User: The target is an acyl-ACP thioesterase N-terminal hotdog domain-containing protein from Solirubrobacterales: MFTQEMRPGLADCAPSGRIRLDALARWQQDIAYADVEDAGLAHSAVWVVRRTRLRVTRFPRFAERCTLQTFCSGFGRMWAERRTAFGRDGVPGSDVEAVSLWVHLDPVSRQPVQFSEAELAAYAQAAAGRKIRARLKHPSPGAADQLSRWTFRATERDLAGHVNNAAYWQPLEEELLTSDGDPDRLDAEIEFRTPSQPGEKLVLGAGPRRWIVAPEGEVHASVALRDHAARIR

The starting design is an 84-residue minibinder: MEEKVSVEQLLELIELLKELVEDIEDKGKNDVREEVMDIAEIFIFFIRQIIHNNNVVKSDQVIKMIKFFIEVVKEVVEEFEEEQ

Modelled complex:
Amino acid sequence: MFTQEMRPGLADCAPSGRIRLDALARWQQDIAYADVEDAGLAHSAVWVVRRTRLRVTRFPRFAERCTLQTFCSGFGRMWAERRTAFGRDGVPGSDVEAVSLWVHLDPVSRQPVQFSEAELAAYAQAAAGRKIRARLKHPSPGAADQLSRWTFRATERDLAGHVNNAAYWQPLEEELLTSDGDPDRLDAEIEFRTPSQPGEKLVLGAGPRRWIVAPEGEVHASVALRDHAARIR
Amino acid sequence: MEEKVSVEQLLELIELLKELVEDIEDKGKNDVREEVMDIAEIFIFFIRQIIHNNNVVKSDQVIKMIKFFIEVVKEVVEEFEEEQ
């Protein structure tokens, strides 16, 4: 397993001192790329994330030392599941577990392709022969209500030329900061349906579900909120 | 010859292929069906990216992607038959 130490910085945290959801999502992306680089495979593929689940039993706080561990936990023909656990030295268990699905692309053709022997040699042992499904499962918005508008800024575009997937956690984070108080746990999943460019989006909602959509209706991301224990303030 | 096959026609073809696979109704074919459905969802996602990134659809890129999808499906079926 690849391990990296990280600490929530001032800009990673909510006013209460807990790490924000978008920072957690960014960290799990960053360690995934660090793991690939450590294996000497930084140029072997392009990776596209299709979904991420964050299961938080305790939010890391400002300046706490976090030990992150990450590994490929399962494979399909041209996709992989990655698990990342966030812990504290001397404390059993995980504070956060992130599980993400990544599609494997050829770096030149940008087509989905099978894994190379070098990639399998580097990653497959931790997967232990587990096969995973790549199908996305969240429903379409249907009759969902428009809850708000959300503007992604130019500063949120990344190297792939689109809004970075970690930024899609920001609308849910905004809700946590403004309505149910500071959360002490959360279990949420985002499916990334269509990349977006900076600019105005709509946030639709129905019960525990949210959709981030273009003004003309295209779904960029869908959010399933499975659990949280936030109170106003 | 259809020099400029519409994007809509190509997406309809992919959906038809998914429907045909879904109609396979035996135990071994359920495993093939599920893997093909996973692969199809991925290819549809990338075909949509080609469409959104171009004002004029580059049918060669889309056709190449569909041909590759068909090749992958053949491989899945062949692997399943070898396991029988």

Where do they meet?

Model: Binder helix 2 lies across a largely nonpolar target patch, including V48, W79, V103 and P112, bordered by arginines R50, R77, R133 and R135. Helix 3 rests against the target loops bearing M78 and Q111. Every structure and binding outcome here is computed, not measured. Each variant is compared with its parent, the best design so far.

User: Is it true that M37→Y/E75→K would leave binding unaffected?

Model: Yes, predicted binding is essentially unaffected, so the parent stays. On helix 2, Y37 only grazes target R135, where methionine packs. On helix 3, K75 gives up a hydrogen bond to target Q114. Neither contact seems essential here.

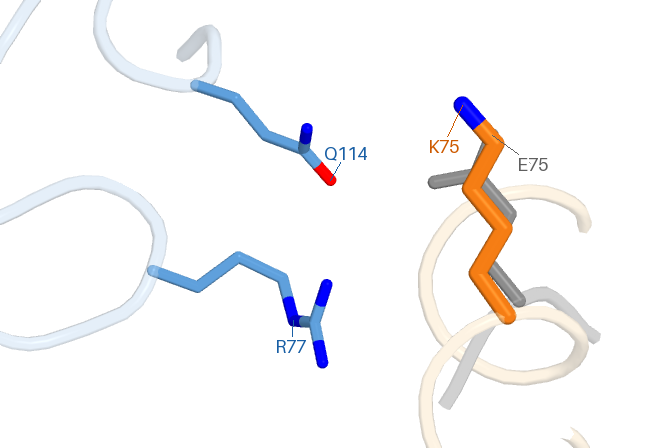
E75→K near target R77 and Q114, with the old side chain gray, the new one orange and target residues blue. Throughout, dashed lines are the polar contacts of just the one model drawn; some don't hold up in repeat predictions, and the text doesn't count them.

User: Up, down or flat: binding after E34→R/E35→N/E41→D/F43→N?

Model: Far down in the prediction, with no reliable binding arrangement. Helix 2 loses the glutamates pairing with target R135 and R77, and the ring against target M78 and P112, while position 41 shortens. Lost charge pairing and packing probably both matter.

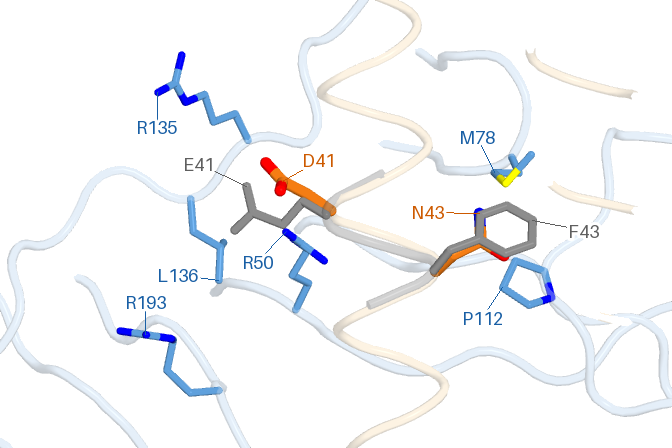
E41→D and F43→N with target R50, M78, P112 and R135.

User: M37→Q/Q49→L: keep or toss, binding-wise?

Model: Keep; predicted binding improves, making this the parent. Q37 hydrogen-bonds to target R133, replacing methionine's packing against R135. L49, further along helix 2, meets target P195 as glutamine does, but a nonpolar side chain plausibly suits that ring better. Either substitution could be responsible.

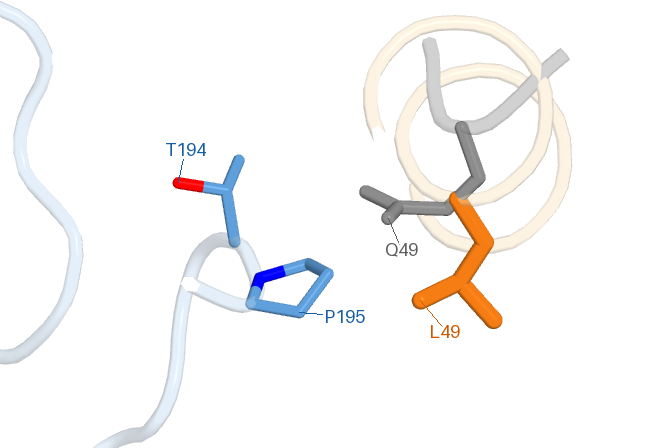
Q49→L beside target T194 and P195.

User: Is E35→Q/F46→Y a stronger binder than the parent, or a weaker one?

Model: Neither; it is predicted to bind about equally, and the parent stays. Q35 trades a salt bridge with target R77 for a hydrogen bond. Y46 on helix 2 preserves the aromatic packing against target R110, Q111 and P112.

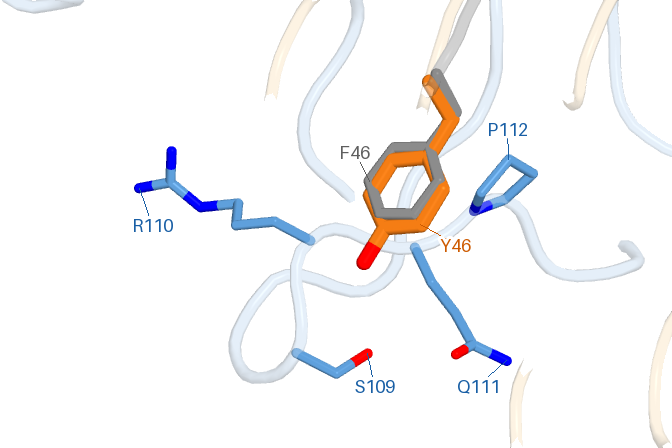
F46→Y beside target S109 through P112.

User: Does I39→E/I42→K/F45→L/E75→Q enhance binding?

Model: No, it sharply reduces predicted binding, and the binder has no dependable placement. In the parent, I39 covers target M78 and W79, while I42 nestles among target W79, V103, P112 and A134. Burying charges there is probably costly, though the smaller L45 and the loss of E75's salt bridge to target R77 may contribute.

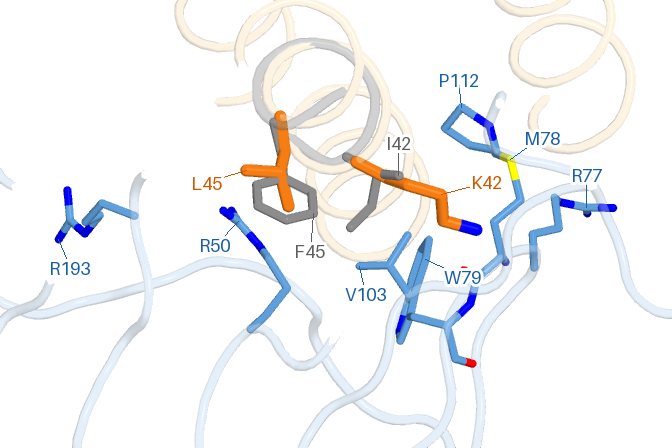
I42→K and F45→L overlaid on the parent's pose, near target R50, W79, V103 and P112.

User: Is I39→V/F45→G deleterious to binding?

Model: Yes, it is predicted to be deleterious. V39 still reaches target M78 and W79, but glycine abandons most of F45's packing against target V48, R50 and V103. It likely leaves a gap and may loosen helix 2.

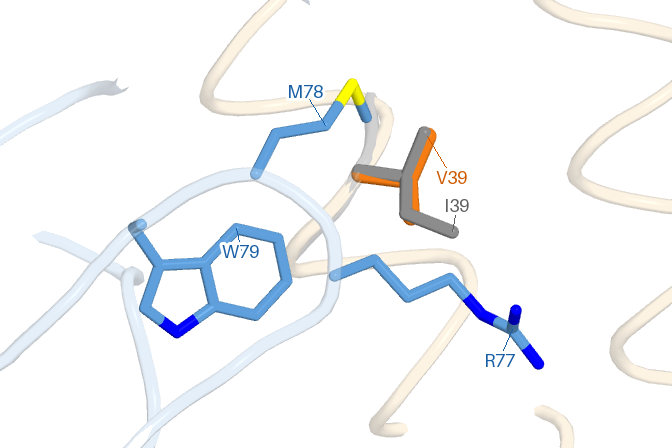
I39→V beside target R77, M78 and W79.

User: Would F46→Y/R48→K leave binding unaffected?

Model: No, predicted binding rises, and this becomes the parent. Y46 keeps the same loop contacts, while K48 on helix 2 adds a hydrogen bond to target T194. Binder H52 and N53 also gain hydrogen bonds to target Q197, and N53 to the target A160 backbone. Y46's earlier neutral showing hints that lysine helps, but neither substitution appears alone.

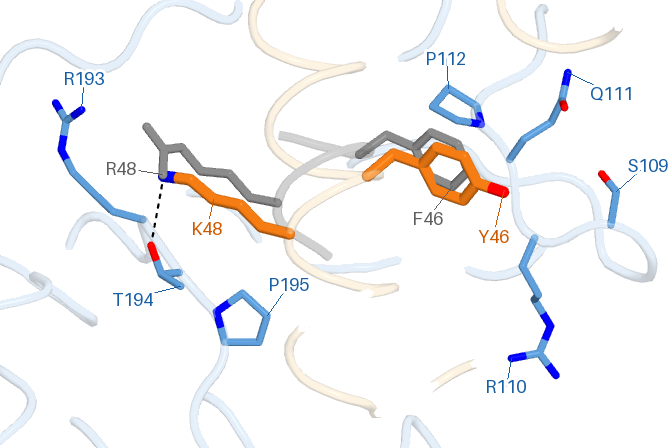
F46→Y and R48→K with target S109 through P112 and R193 through P195.

User: Up, down or flat after E35→R/F45→E?

Model: Far down, by prediction. R35 loses contact with target R77, as like charges might. E45 forms a salt bridge with target R50 but surrenders the packing against target V48 and V103.

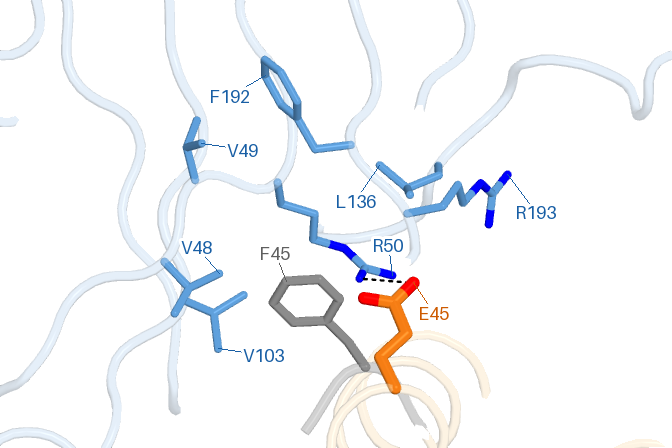
F45→E among target V48, R50, V103 and R193.

User: F45→E/Y46→H: keep or toss?

Model: Toss; predicted binding worsens. E45 pairs with target R50 and R193, and H46 hydrogen-bonds to the target R110 backbone. These polar gains apparently cannot replace nonpolar packing. The drop is milder than with E35→R/F45→E, suggesting R35 carries its own cost.

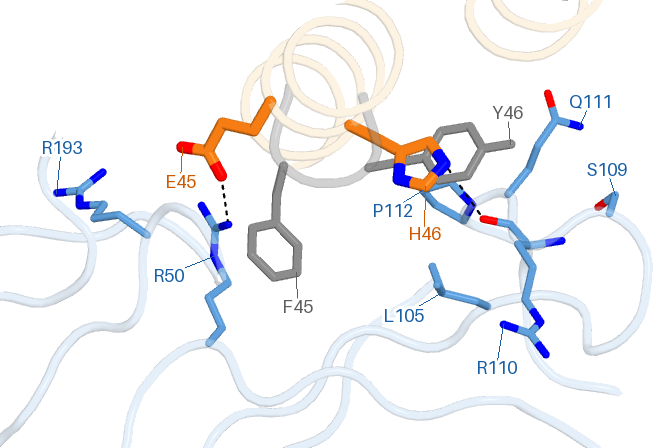
F45→E and Y46→H near target R50, R110, P112 and R193.

User: Which describes Q37→E/V76→Q, stronger than the parent or weaker?

Model: Weaker, as modelled. E37 gains salt bridges with target R133 and R135, but Q76 on helix 3 loses valine's snug contact with target R77. Hydrogen bonds from binder K48, H52 and N53 also disappear, perhaps outweighing the added charge pairing.

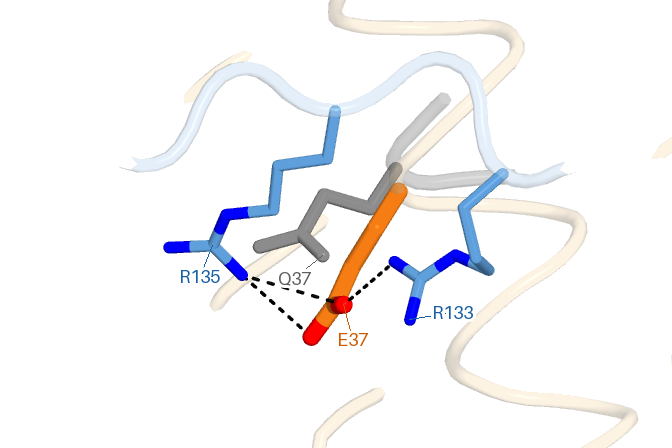
Q37→E beside target R133 and R135.

User: Does E25→Q/K48→F enhance binding?

Model: No, predicted binding is about the same, so the parent stays. Q25 on helix 1 loses the salt bridge to target R135. F48 rests against target T194 without lysine's hydrogen bond. Both polar links seem dispensable, unless the ring compensates.

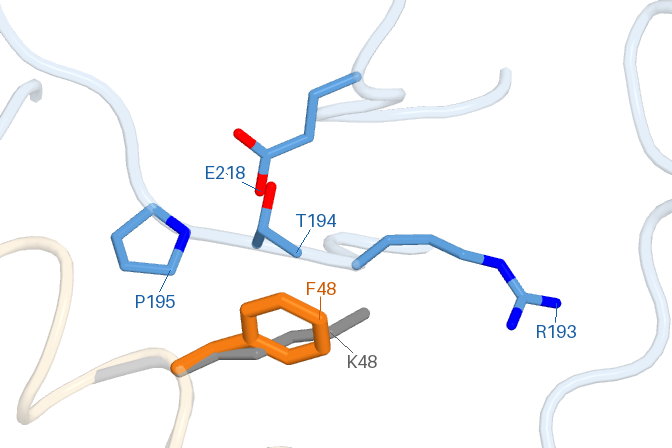
K48→F near target R193, T194, P195 and E218.

User: Is N53→H/E75→I deleterious?

Model: Yes, predicted binding suffers. Late in helix 2, H53 retains the bond to the target A160 backbone but loses hydrogen bonds to target H162 and Q197. I75 forfeits polar links to target R77 and Q114. Since the earlier K75 variant is neutral, position 53 may matter more, though the parents differ.

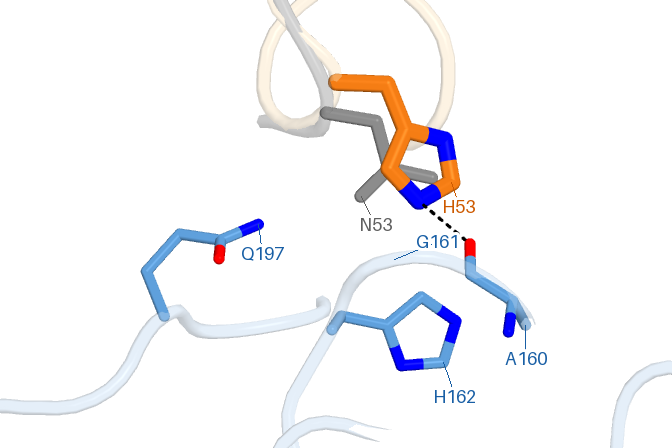
N53→H beside target A160, H162 and Q197.

User: Is it true that E35→V/F68→L leaves binding unaffected?

Model: No, predicted binding drops steeply. V35 cannot form the salt bridge to target R77, and L68 on helix 3 loses phenylalanine's packing against target M78 and V113. Weakening both helices' hold on the R77–M78 loop may explain the severity.

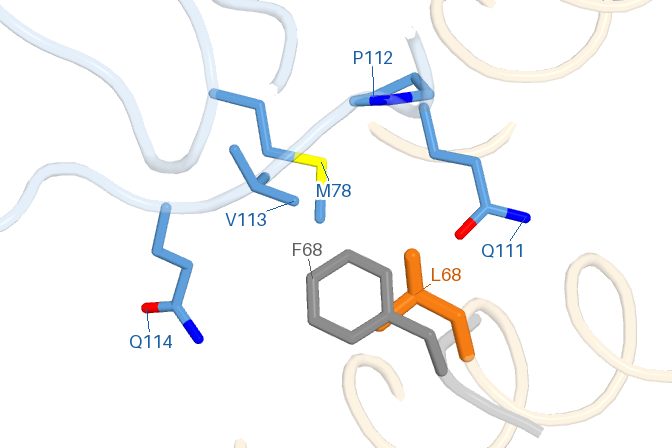
F68→L near target M78, P112 and V113.

User: Up, down or flat with Y46→L/M65→L?

Model: Predicted binding goes down. L46 contacts target L105 and P112 but leaves R110 and Q111, suggesting a broad ring fits this loop better. Position 65 on helix 3 only brushes the target with either side chain.

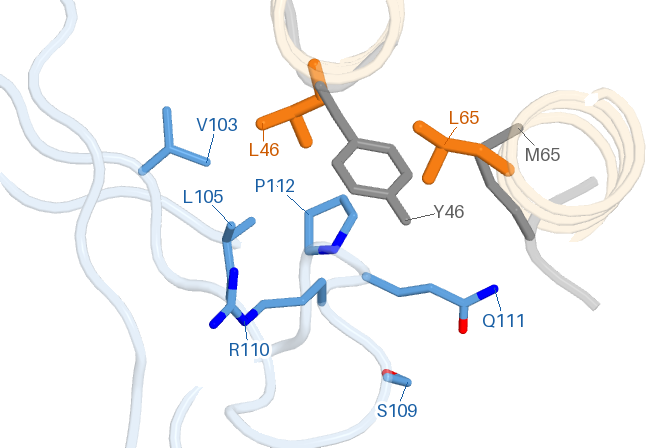
Y46→L and M65→L with target L105 and R110 through P112.

User: Keep or toss F43→Y/N53→D?

Model: Toss; modelled binding worsens. Y43 keeps target M78 but loses P112. D53 still hydrogen-bonds to target H162, but no longer to A160 or Q197, plausibly because aspartate lacks asparagine's hydrogen-bond donor.

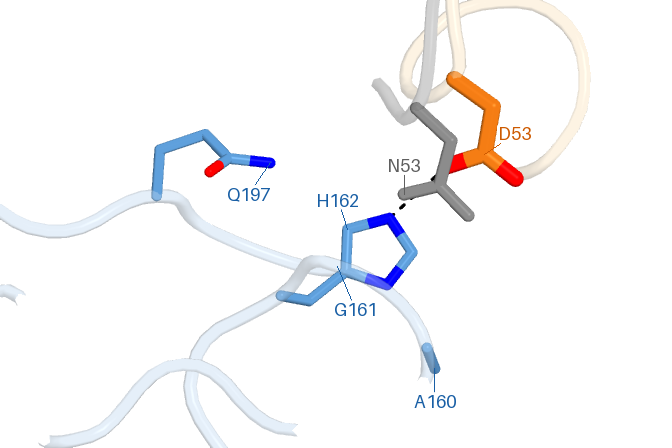
N53→D beside target A160, H162 and Q197.

User: Is D38→E/L49→F/F68→A/E79→N stronger or weaker than the parent?

Model: It is predicted to be weaker. On helix 2, the longer E38 loses aspartate's salt bridge to target R133 and its bond to the target R135 backbone. On helix 3, A68 vacates target M78 and V113, and N79 gives up pairing with target R77. F49 adds packing against target V48 and H162, apparently too little to compensate.

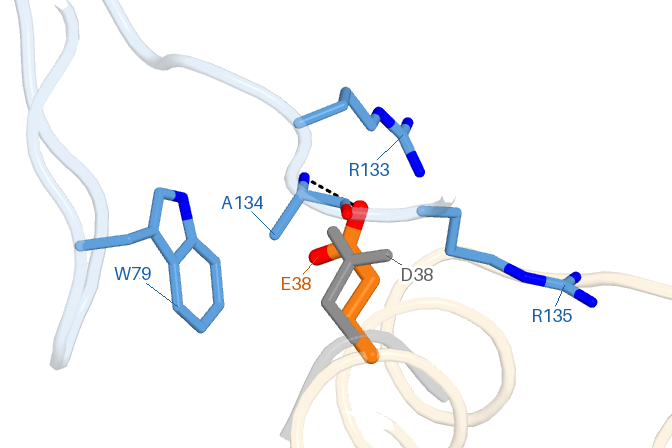
D38→E beside target W79 and R133 through R135.

User: Does E25→D/F45→L/H52→V/V62→M enhance binding?

Model: Yes, it enhances predicted binding and becomes the parent. V52 trades histidine's hydrogen bond to target E218 for packing along target H162, P195, S196 and Q197, while binder K48 now pairs with target E218. L45 still covers target R50 and V103, and binder E41 gains a salt bridge to that arginine. D25 retains target R135, and M62 makes no lasting contact. No substitution earns sole credit, but leucine is evidently acceptable at 45.

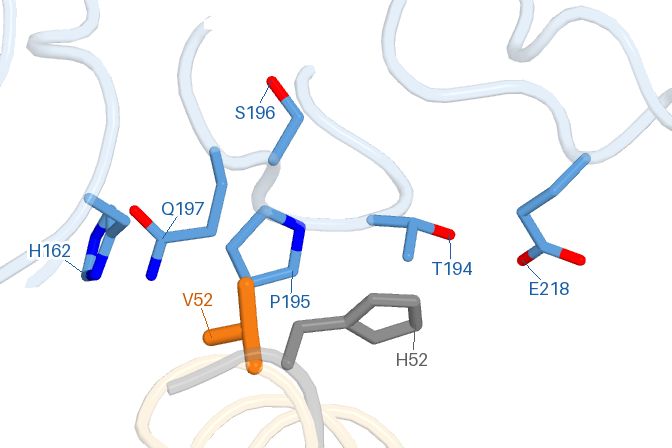
H52→V among target H162, P195, Q197 and E218.

User: Is V56→D/S59→D deleterious?

Model: Yes, in the prediction. Neither loop position 56 nor helix 3 position 59 holds a target contact before or after, so direct contacts do not explain the drop.

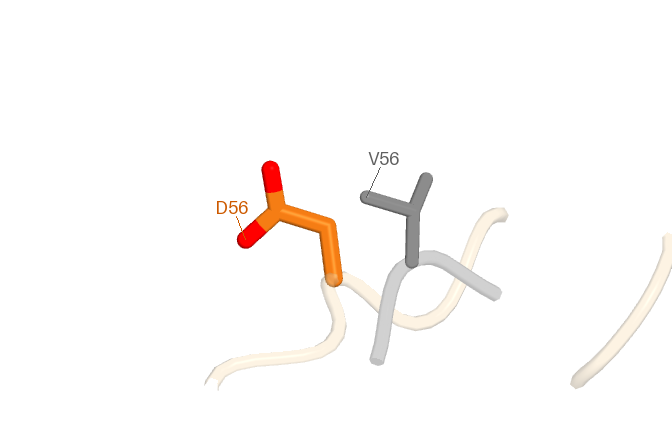
V56→D, with no target residue near enough to be drawn.

User: Which design comes out best, and what does this target want?

Model: The best carries E25→D/M37→Q/F45→L/F46→Y/R48→K/Q49→L/H52→V/V62→M and is predicted to bind far better than the start: MEEKVSVEQLLELIELLKELVEDIDDKGKNDVREEVQDIAEIFILYIKLIIVNNNVVKSDQMIKMIKFFIEVVKEVVEEFEEEQ

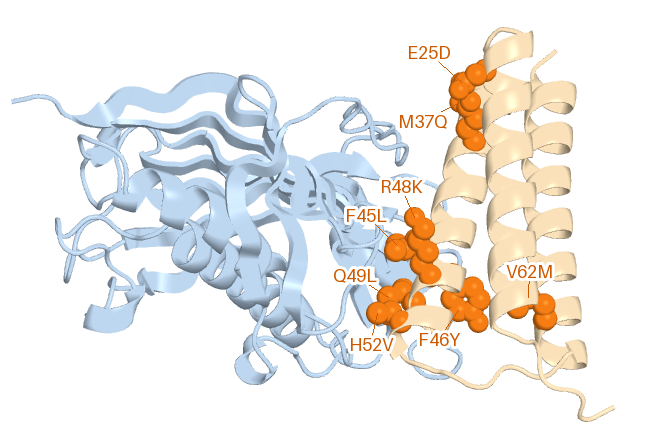
The final complex, with the target pale blue, the binder pale orange and side chains differing from the start as orange spheres.

The predictions favor a nonpolar face on helix 2: I39 and I42 over target W79, leucine or phenylalanine at 45 over target V103, an aromatic at 46 against the target R110–P112 loop, and L49 and V52 along target P195. On helix 3, they favor F68 against target M78 and V113.

Around that core, they favor acids facing target arginines, notably binder D38 at R133, E41 at R50 and R135, and E35 at R77, where glutamine also seems tolerated. Binder Q37, K48 and N53 supply hydrogen bonds at the edges.

Although these inferences come from combined substitutions, the predictions argue against charges at binder positions 39, 42 and 45, glycine at 45, arginine at 35, and smaller side chains at 46 or 68. Extra salt bridges do not appear to repay lost packing.